# Reading a minibinder interface on a winged helix-turn-helix domain

The target is a winged helix-turn-helix domain-containing protein from Eubacteriales.

Target sequence: MEIFLDERVVRKNGENIDLACKEFELLKLLVSNKGLALTREIILERVWGFDYLGETRTVDMHIQKIRKKLDLFNEIKTIYKIGYRLEID

The starting design is a helical minibinder of 89 residues.

Starting sequence: QLEFEILFSQLSEEEKAMIESLDKRFARAAADDDLKKMKRIIKEIRKLEKSDDLSADIKIMFQYMIEDITEQFEAIKAELEAEAAADAQ

The two are predicted to dock like this:
């Protein structure tokens, strides 16, 4: 999986994968913090902003879309009661 | 790190595999917006949590999972219902 930050493009197996704006920002945050568990609250603040009034469960919904689009079910770990951690080599 | 990760590390390899399998199955069902499958998996974990045949440690893990995945299910369900209501108007 290749992530092109300046171009906001994700490529997997030679193909561009279309991510929604918040999906890309969430993936970027996970990659920048790979190996570290991030709380849903921190993810929400960093991707949606400090004054976002939506529920933290919007984080879960975006994670599910990223997992499906990029087939990252083994790499994006749910840390139950906390949030998410990206585990890649 | 939270108590969840410490407890997980203390599980047997068989117990870890059970947790990881259930987690992956729910994550796929949620990514597909498959409410029926999500509900079935939650019910399965609730039965396991109440089983007399399993260790106390894995049952605590199931409790953490149930809390988190039930909230995810309700959020996805509510989102889908809101979309259906908007389309009906």
């Amino acid at each position: 999986m290749e992530i092109f930050l300046d171009e906001r493009v994700v490529r997997k197996n030679g193909e561009n994968i279309d991510l929604a704006c918040k999906e890309f920002e969430l993936l970027k945050l996970l990659v920048s913090n790979k190996g570290l568990a991030l709380t849903r609250e921190i993810i929400l603040e960093r991707v949606w902003g400090f004054d976002y009034l939506g529920e933290t469960r919007t984080v879960d919904m975006h994670i599910q879309k990223i997992r499906k689009k990029l087939d990252l079910f083994n790499e994006i770990k749910t840390i139950y009661k906390i949030g998410y951690r990206l585990e890649i080599d | 790190q939270l108590e969840f990760e410490i407890l997980f590390s203390q599980l047997s390899e068989e117990e870890k595999a059970m947790i990881e399998s259930l987690d992956k199955r729910f994550a796929r069902a949620a990514a597909d917006d498959d409410l029926k499958k999500m509900k079935r998996i939650i019910k399965e974990i609730r039965k396991l949590e109440k089983s007399d045949d399993l260790s106390a440690d894995i049952k605590i893990m199931f409790q953490y999972m149930i809390e988190d995945i039930t909230e995810q299910f309700e959020a996805i369900k509510a989102e889908l219902e809101a979309e259906a209501a908007a389309d009906a108007q």

All structures and outcomes here come from computer prediction, and no binding has been measured.

The binder's helix 1 lies against target Ile79, Tyr80 and Arg85. Helix 2 covers target Gln64, Arg67, Lys68 and Phe73, while helix 4 faces target Arg40, Arg57, Asp60 and Lys81. All three helices meet target Tyr80, a loop residue.

Each round mutates the baseline, the leading design at that point. Residues belong to the binder unless marked as the target's.

## 1. L2Q

The L2Q variant is predicted to bind about as well as the baseline. Leu2, in a loop, rests against target Ile82, whereas the polar Gln2 finds no lasting partner. This hydrophobic contact appears dispensable, and the baseline is unchanged.

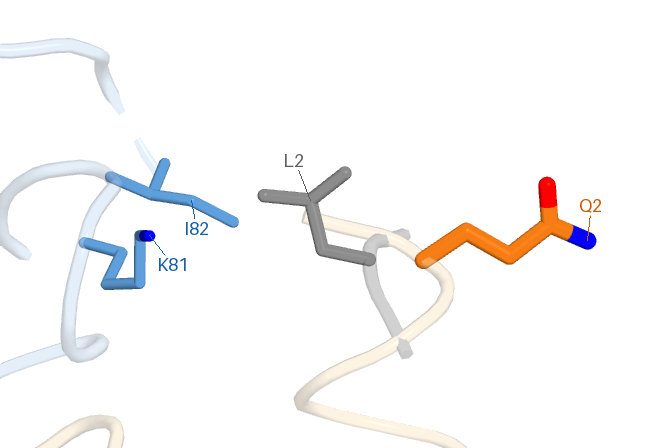
L2Q near target Lys81 and Ile82, with the old side chain gray, the new one orange and target residues blue. Here and below, any dashes link polar atoms that lie close in one sampled model; a bond that most other predictions lack is treated as absent in the text.

## 2. A31W and E71Q

Together, A31W and E71Q greatly weaken predicted binding. On helix 2, Ala31 nestles among target Gln64, Lys68 and Phe73; the bulky Trp31 leaves Gln64 for target Asp71. On helix 4, Gln71 trades a salt bridge with target Arg57 for hydrogen bonds to target Thr56 and Asp60. The binder shifts, perhaps to accommodate tryptophan, and neither mutation is kept.

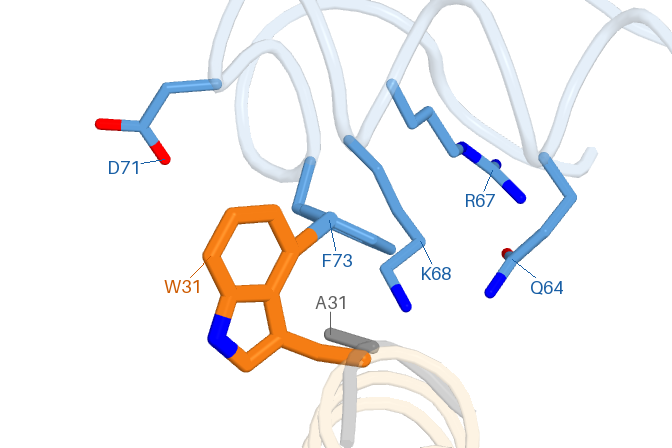
A31W amid target Gln64, Lys68, Asp71 and Phe73, with the old binder overlaid on the new pose.

## 3. Y64M and I76Y

The variant with Y64M and I76Y gains predicted affinity. On helix 4, Met64 preserves the contact Tyr64 makes with target Lys81. Further along, Ile76 only grazes target Met61, but Tyr76 settles against it. Aromatic rings pair well with methionine, which may help, though the mutations' contributions cannot be separated. Both enter the baseline.

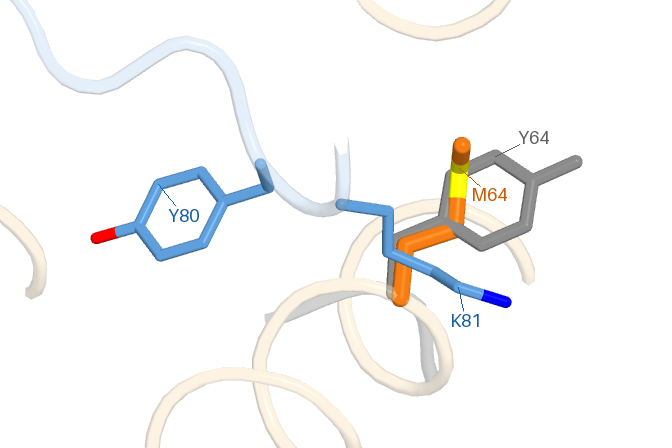
Y64M beside target Tyr80 and Lys81.

## 4. E5R and M64Y

With E5R and M64Y, the modelled hold on the target is looser. On helix 1, Glu5 forms a salt bridge with target Arg85, and Arg5 replaces that attraction with likely repulsion. The restored Tyr64 still touches target Lys81. Either mutation could contribute, and both are dropped.

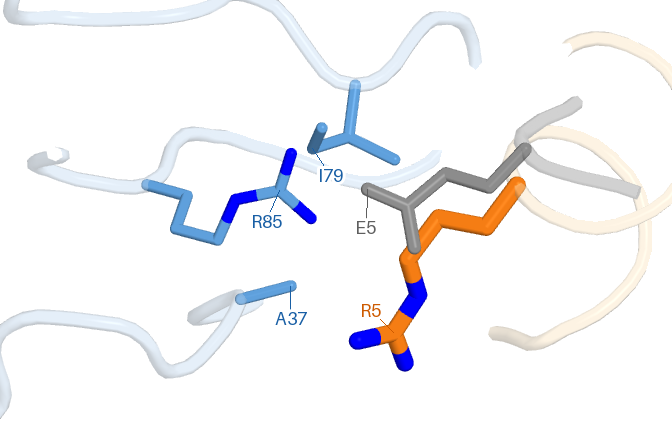
E5R near target Ile79 and Arg85.

## 5. D23T and A31L

The variant carrying D23T and A31L is expected to bind far worse. In the baseline, Asp23 on helix 2 hydrogen-bonds to target Tyr80, and Ala31 sits close against the target. The mutant cannot be placed reliably, so its contacts are unknown. A lost hydrogen bond and crowding by leucine are both plausible. The baseline stands.

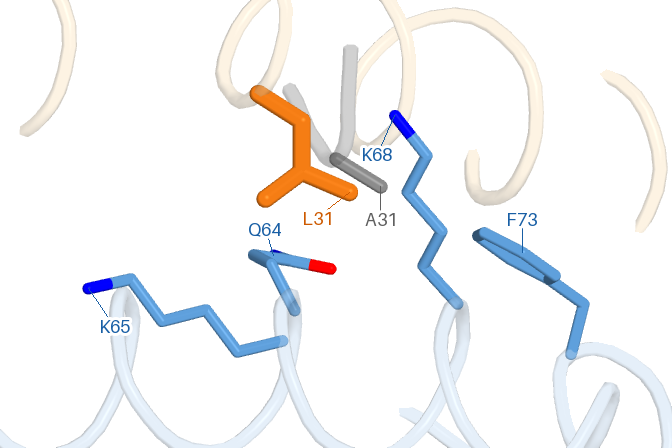
A31L among target Gln64, Lys68 and Phe73.

## 6. D68F

D68F weakens predicted binding. Asp68, on helix 4, forms salt bridges with target Arg40 and Arg57 and a hydrogen bond to the backbone of target Lys81. Phe68 touches target Arg40, Thr78, Tyr80 and Lys81 but makes none of those bonds. This positively charged patch seems to need an acid, so Asp68 stays.

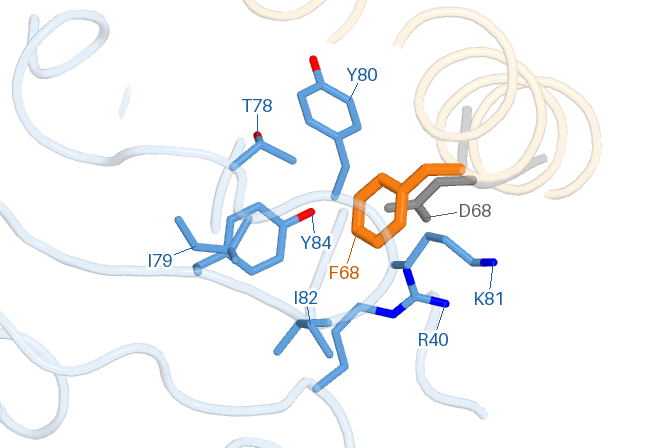
D68F surrounded by target Arg40, Thr78, Tyr80 and Lys81.

## 7. F4K and A31D

The F4K and A31D variant loses much of its predicted affinity and is discarded. The mutations put charges where Phe4 meets target Tyr80 and where Ala31 meets target Phe73. Burying charge is costly, but this explanation is tentative because no trustworthy binding arrangement emerges.

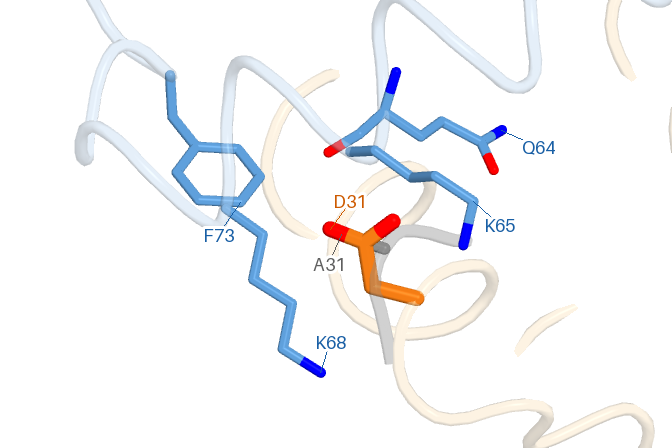
A31D near target Gln64, Lys68 and Phe73.

## 8. D68E and Q72H

Combining D68E and Q72H loosens the computed hold. Glu68 retains the bonds to target Arg40 and the Lys81 backbone but loses the salt bridge to target Arg57, suggesting that length matters alongside charge. On helix 4, Gln72 lies against target Arg57 and Asp60, while His72 has no consistent contact. Neither is retained.

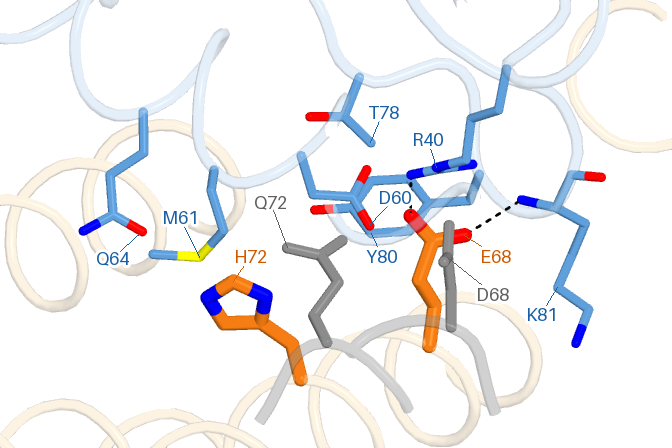
D68E and Q72H facing target Arg40, Asp60, Gln64 and Lys81.

## 9. E5D and E67M

The variant with E5D and E67M is predicted to bind about the same. The shorter Asp5 still pairs with target Arg85. On helix 4, Met67 replaces a salt bridge to target Lys81 with nonpolar contact, possibly an even trade. The baseline remains as it is.

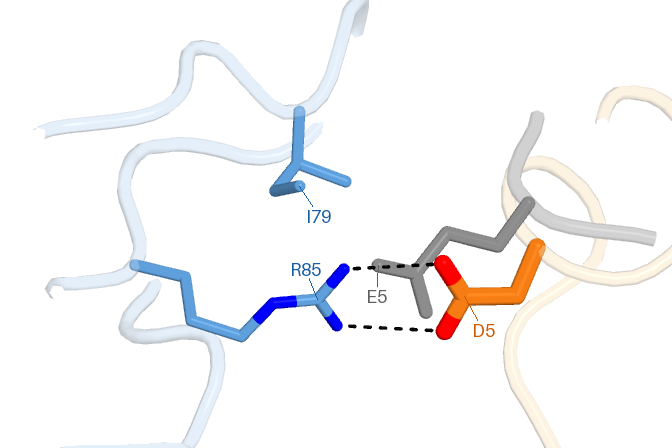
E5D beside target Ile79 and Arg85.

## 10. E67D

E67D leaves predicted binding essentially as is. Like Glu67, Asp67 forms a salt bridge with target Lys81, whose flexible side chain can presumably reach either acid. Glu67 stays in the baseline.

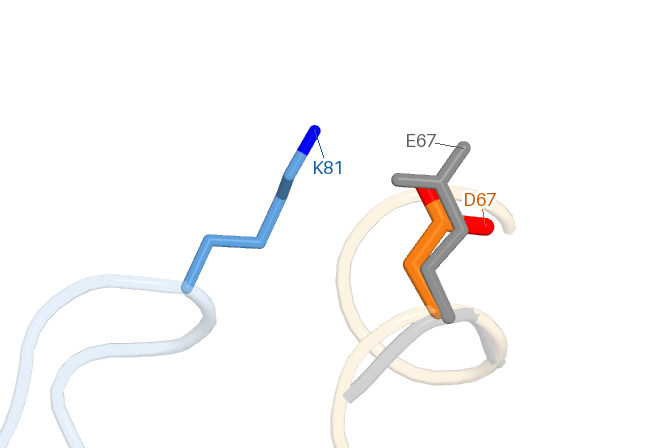
E67D next to target Lys81.

## 11. A27S and E71W

The A27S and E71W variant loses predicted affinity. On helix 2, Ser27 keeps alanine's contacts with target Arg67 and Phe73 and adds a hydrogen bond to that arginine. Trp71, however, gives up the salt bridge with target Arg57 and scarcely reaches it. That loss may outweigh the new bond, and both mutations are set aside.

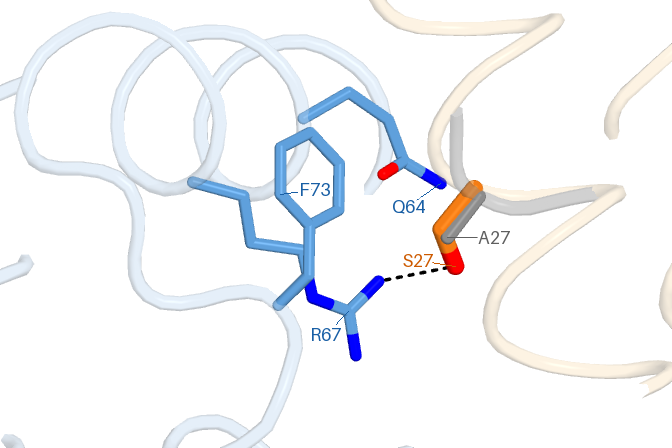
A27S near target Gln64, Arg67 and Phe73.

## 12. F4Y and Q72N

With F4Y and Q72N, the expected hold is looser. Tyr4 keeps phenylalanine's contact with target Tyr80 and adds target Ile79. The shorter Asn72 touches target Asp60 but no longer target Arg57. These modest differences do not clearly explain the decline. Neither mutation advances.

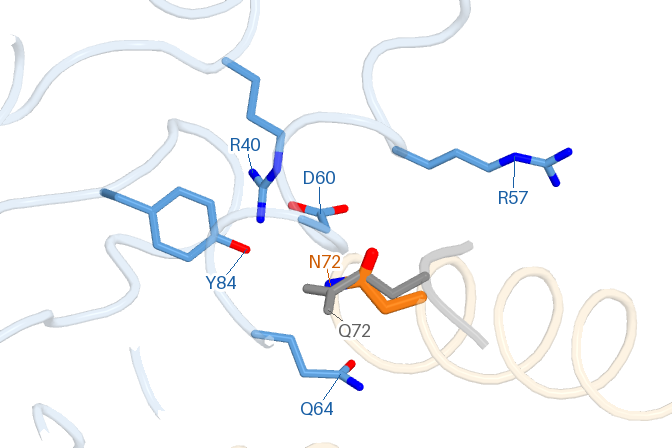
Q72N near target Arg57, Asp60 and Gln64.

## 13. M64L and I69F

The variant pairing M64L and I69F is modelled to bind worse. Branched Leu64 only brushes target Lys81, which methionine contacts well. Phe69, on helix 4, meets target Tyr80 as isoleucine does, but Asp68 loses its hydrogen bond to the target backbone. The new shapes may disturb the fit along this loop, and the baseline holds.

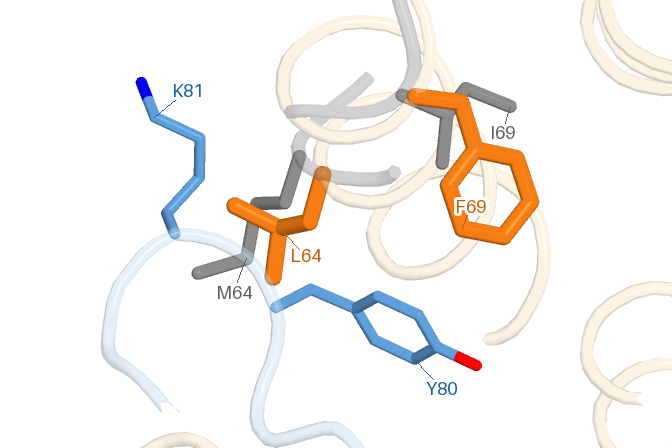
M64L and I69F beside target Tyr80 and Lys81.

## 14. F4L

F4L weakens computed binding. Phe4 rests on target Tyr80, whereas Leu4 makes only glancing contact with target Ile79, Tyr80 and Ile82. Hydrophobic character alone seems insufficient without the ring's reach and flat face. Phe4 is retained.

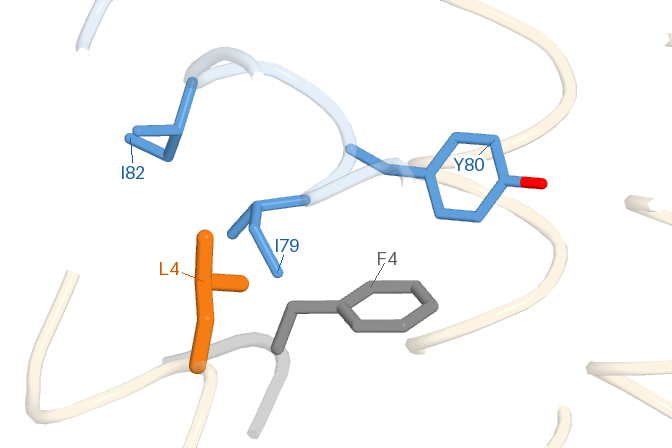
F4L near target Ile79, Tyr80 and Ile82.

## 15. R28K and I69A

The R28K and I69A variant loses predicted affinity. On helix 2, Lys28 lies against target Phe73 just as arginine does. Ala69 is too short to maintain isoleucine's contact with target Tyr80, making it the likelier cause. Both are dropped.

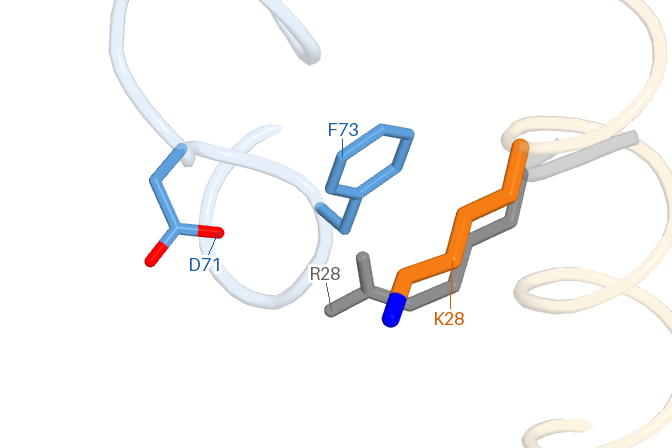
R28K near target Asp71 and Phe73.

## 16. M64D and E71W

M64D with E71W gives a looser predicted hold. Asp64 maintains contact with target Lys81 and adds a salt bridge to it. Trp71 lies against target Arg57 but cannot replace glutamate's charge pairing. The new bridge may not repay the lost one, and the baseline is unchanged.

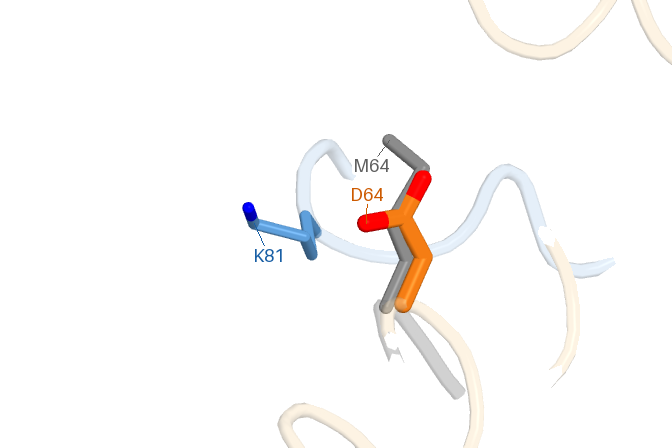
M64D beside target Lys81.

## 17. I69Y and Y76K

The variant with I69Y and Y76K is expected to bind worse. Both residues keep their partners and add hydrogen bonds, Tyr69 to target Tyr80 and Lys76 to target Gln64. Yet Asp68 loses its bond to the target backbone, as it does with Phe69, hinting that a ring at 69 disturbs its neighbour. Neither mutation is kept.

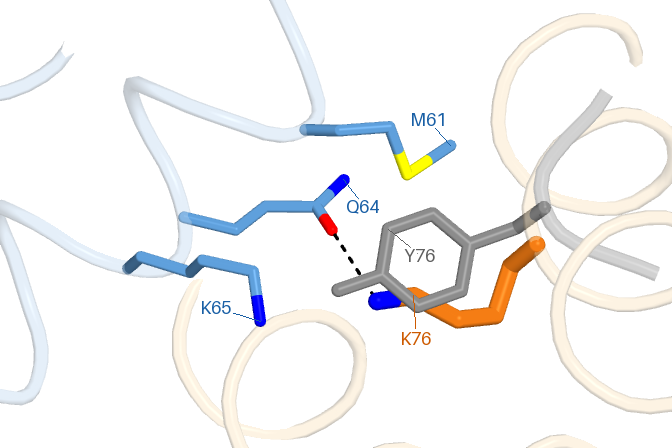
Y76K near target Met61, Gln64 and Lys65.

## 18. A27N

A27N strengthens predicted binding. Asn27 preserves alanine's contacts with target Arg67 and Phe73 while hydrogen-bonding to target Gln64 and Arg67. Its amide can both donate and accept hydrogen bonds, which probably suits this polar stretch of target helix. A27N joins the baseline.

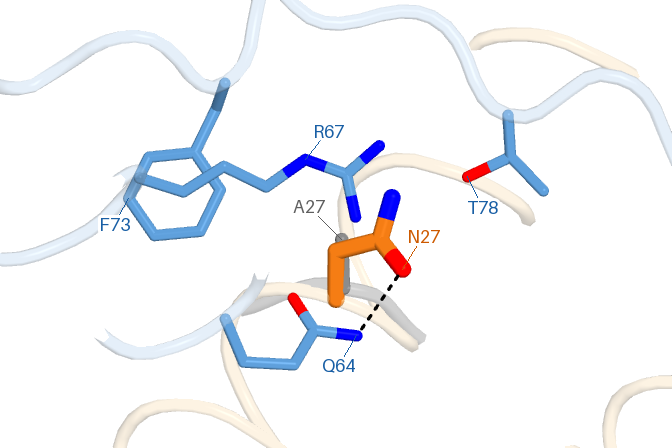
A27N among target Gln64, Arg67 and Phe73.

## 19. E5D and Q72L

The E5D and Q72L variant gains predicted affinity. Asp5 keeps the salt bridge with target Arg85 and avoids glutamate's close approach to the like-charged target Glu87. Leu72 stays against target Asp60 but gives up a hydrogen bond to target Gln64. Meanwhile, Glu67 and Asp68 draw against target Lys81. Less repulsion and a closer fit may both help, though neither mutation is tested alone. Both are carried forward.

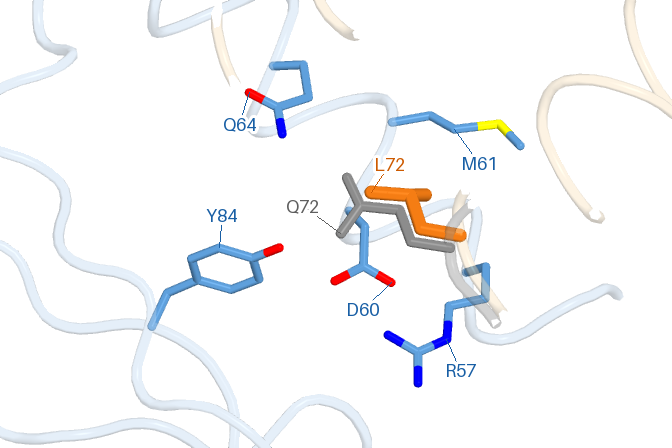
Q72L near target Arg57, Asp60, Met61 and Gln64.

## The final design and what the target wants

The best design carries E5D, A27N, Y64M, Q72L and I76Y. It is predicted to bind far better than the starting design, with a confidently modelled interface.

Final sequence: QLEFDILFSQLSEEEKAMIESLDKRFNRAAADDDLKKMKRIIKEIRKLEKSDDLSADIKIMFQMMIEDITELFEAYKAELEAEAAADAQ

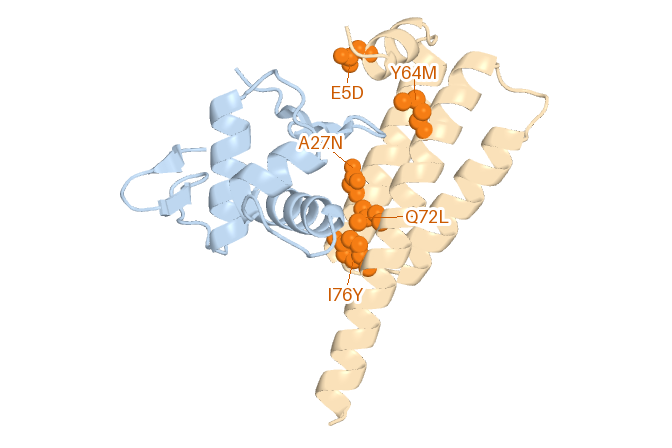
The final complex, with the target pale blue, the binder pale orange and side chains that differ from the start as orange spheres.

The predictions favor acids facing the target's arginines: Asp68 at Arg40 and Arg57, Glu71 at Arg57, and Asp5 at Arg85. Around target Tyr80, they favor Phe4 and Ile69, alongside the hydrogen bond from Asp23. Asn27 supplies a compact amide for target Gln64 and Arg67, and nearby position 31 appears to need a small side chain.

Met64, Leu72 and Tyr76 offer favored surfaces for target Lys81, Asp60 and Met61, respectively. Positions 2 and 67 look tolerant. Only the preferences at 4, 27 and 68 are supported by single mutations, so the others are less certain.

The predictions argue against bulk or charge at 31, positive charge at 5, removing the acids at 68 and 71, and resizing 69. An added hydrogen bond or salt bridge seems to help only when the surrounding contacts survive.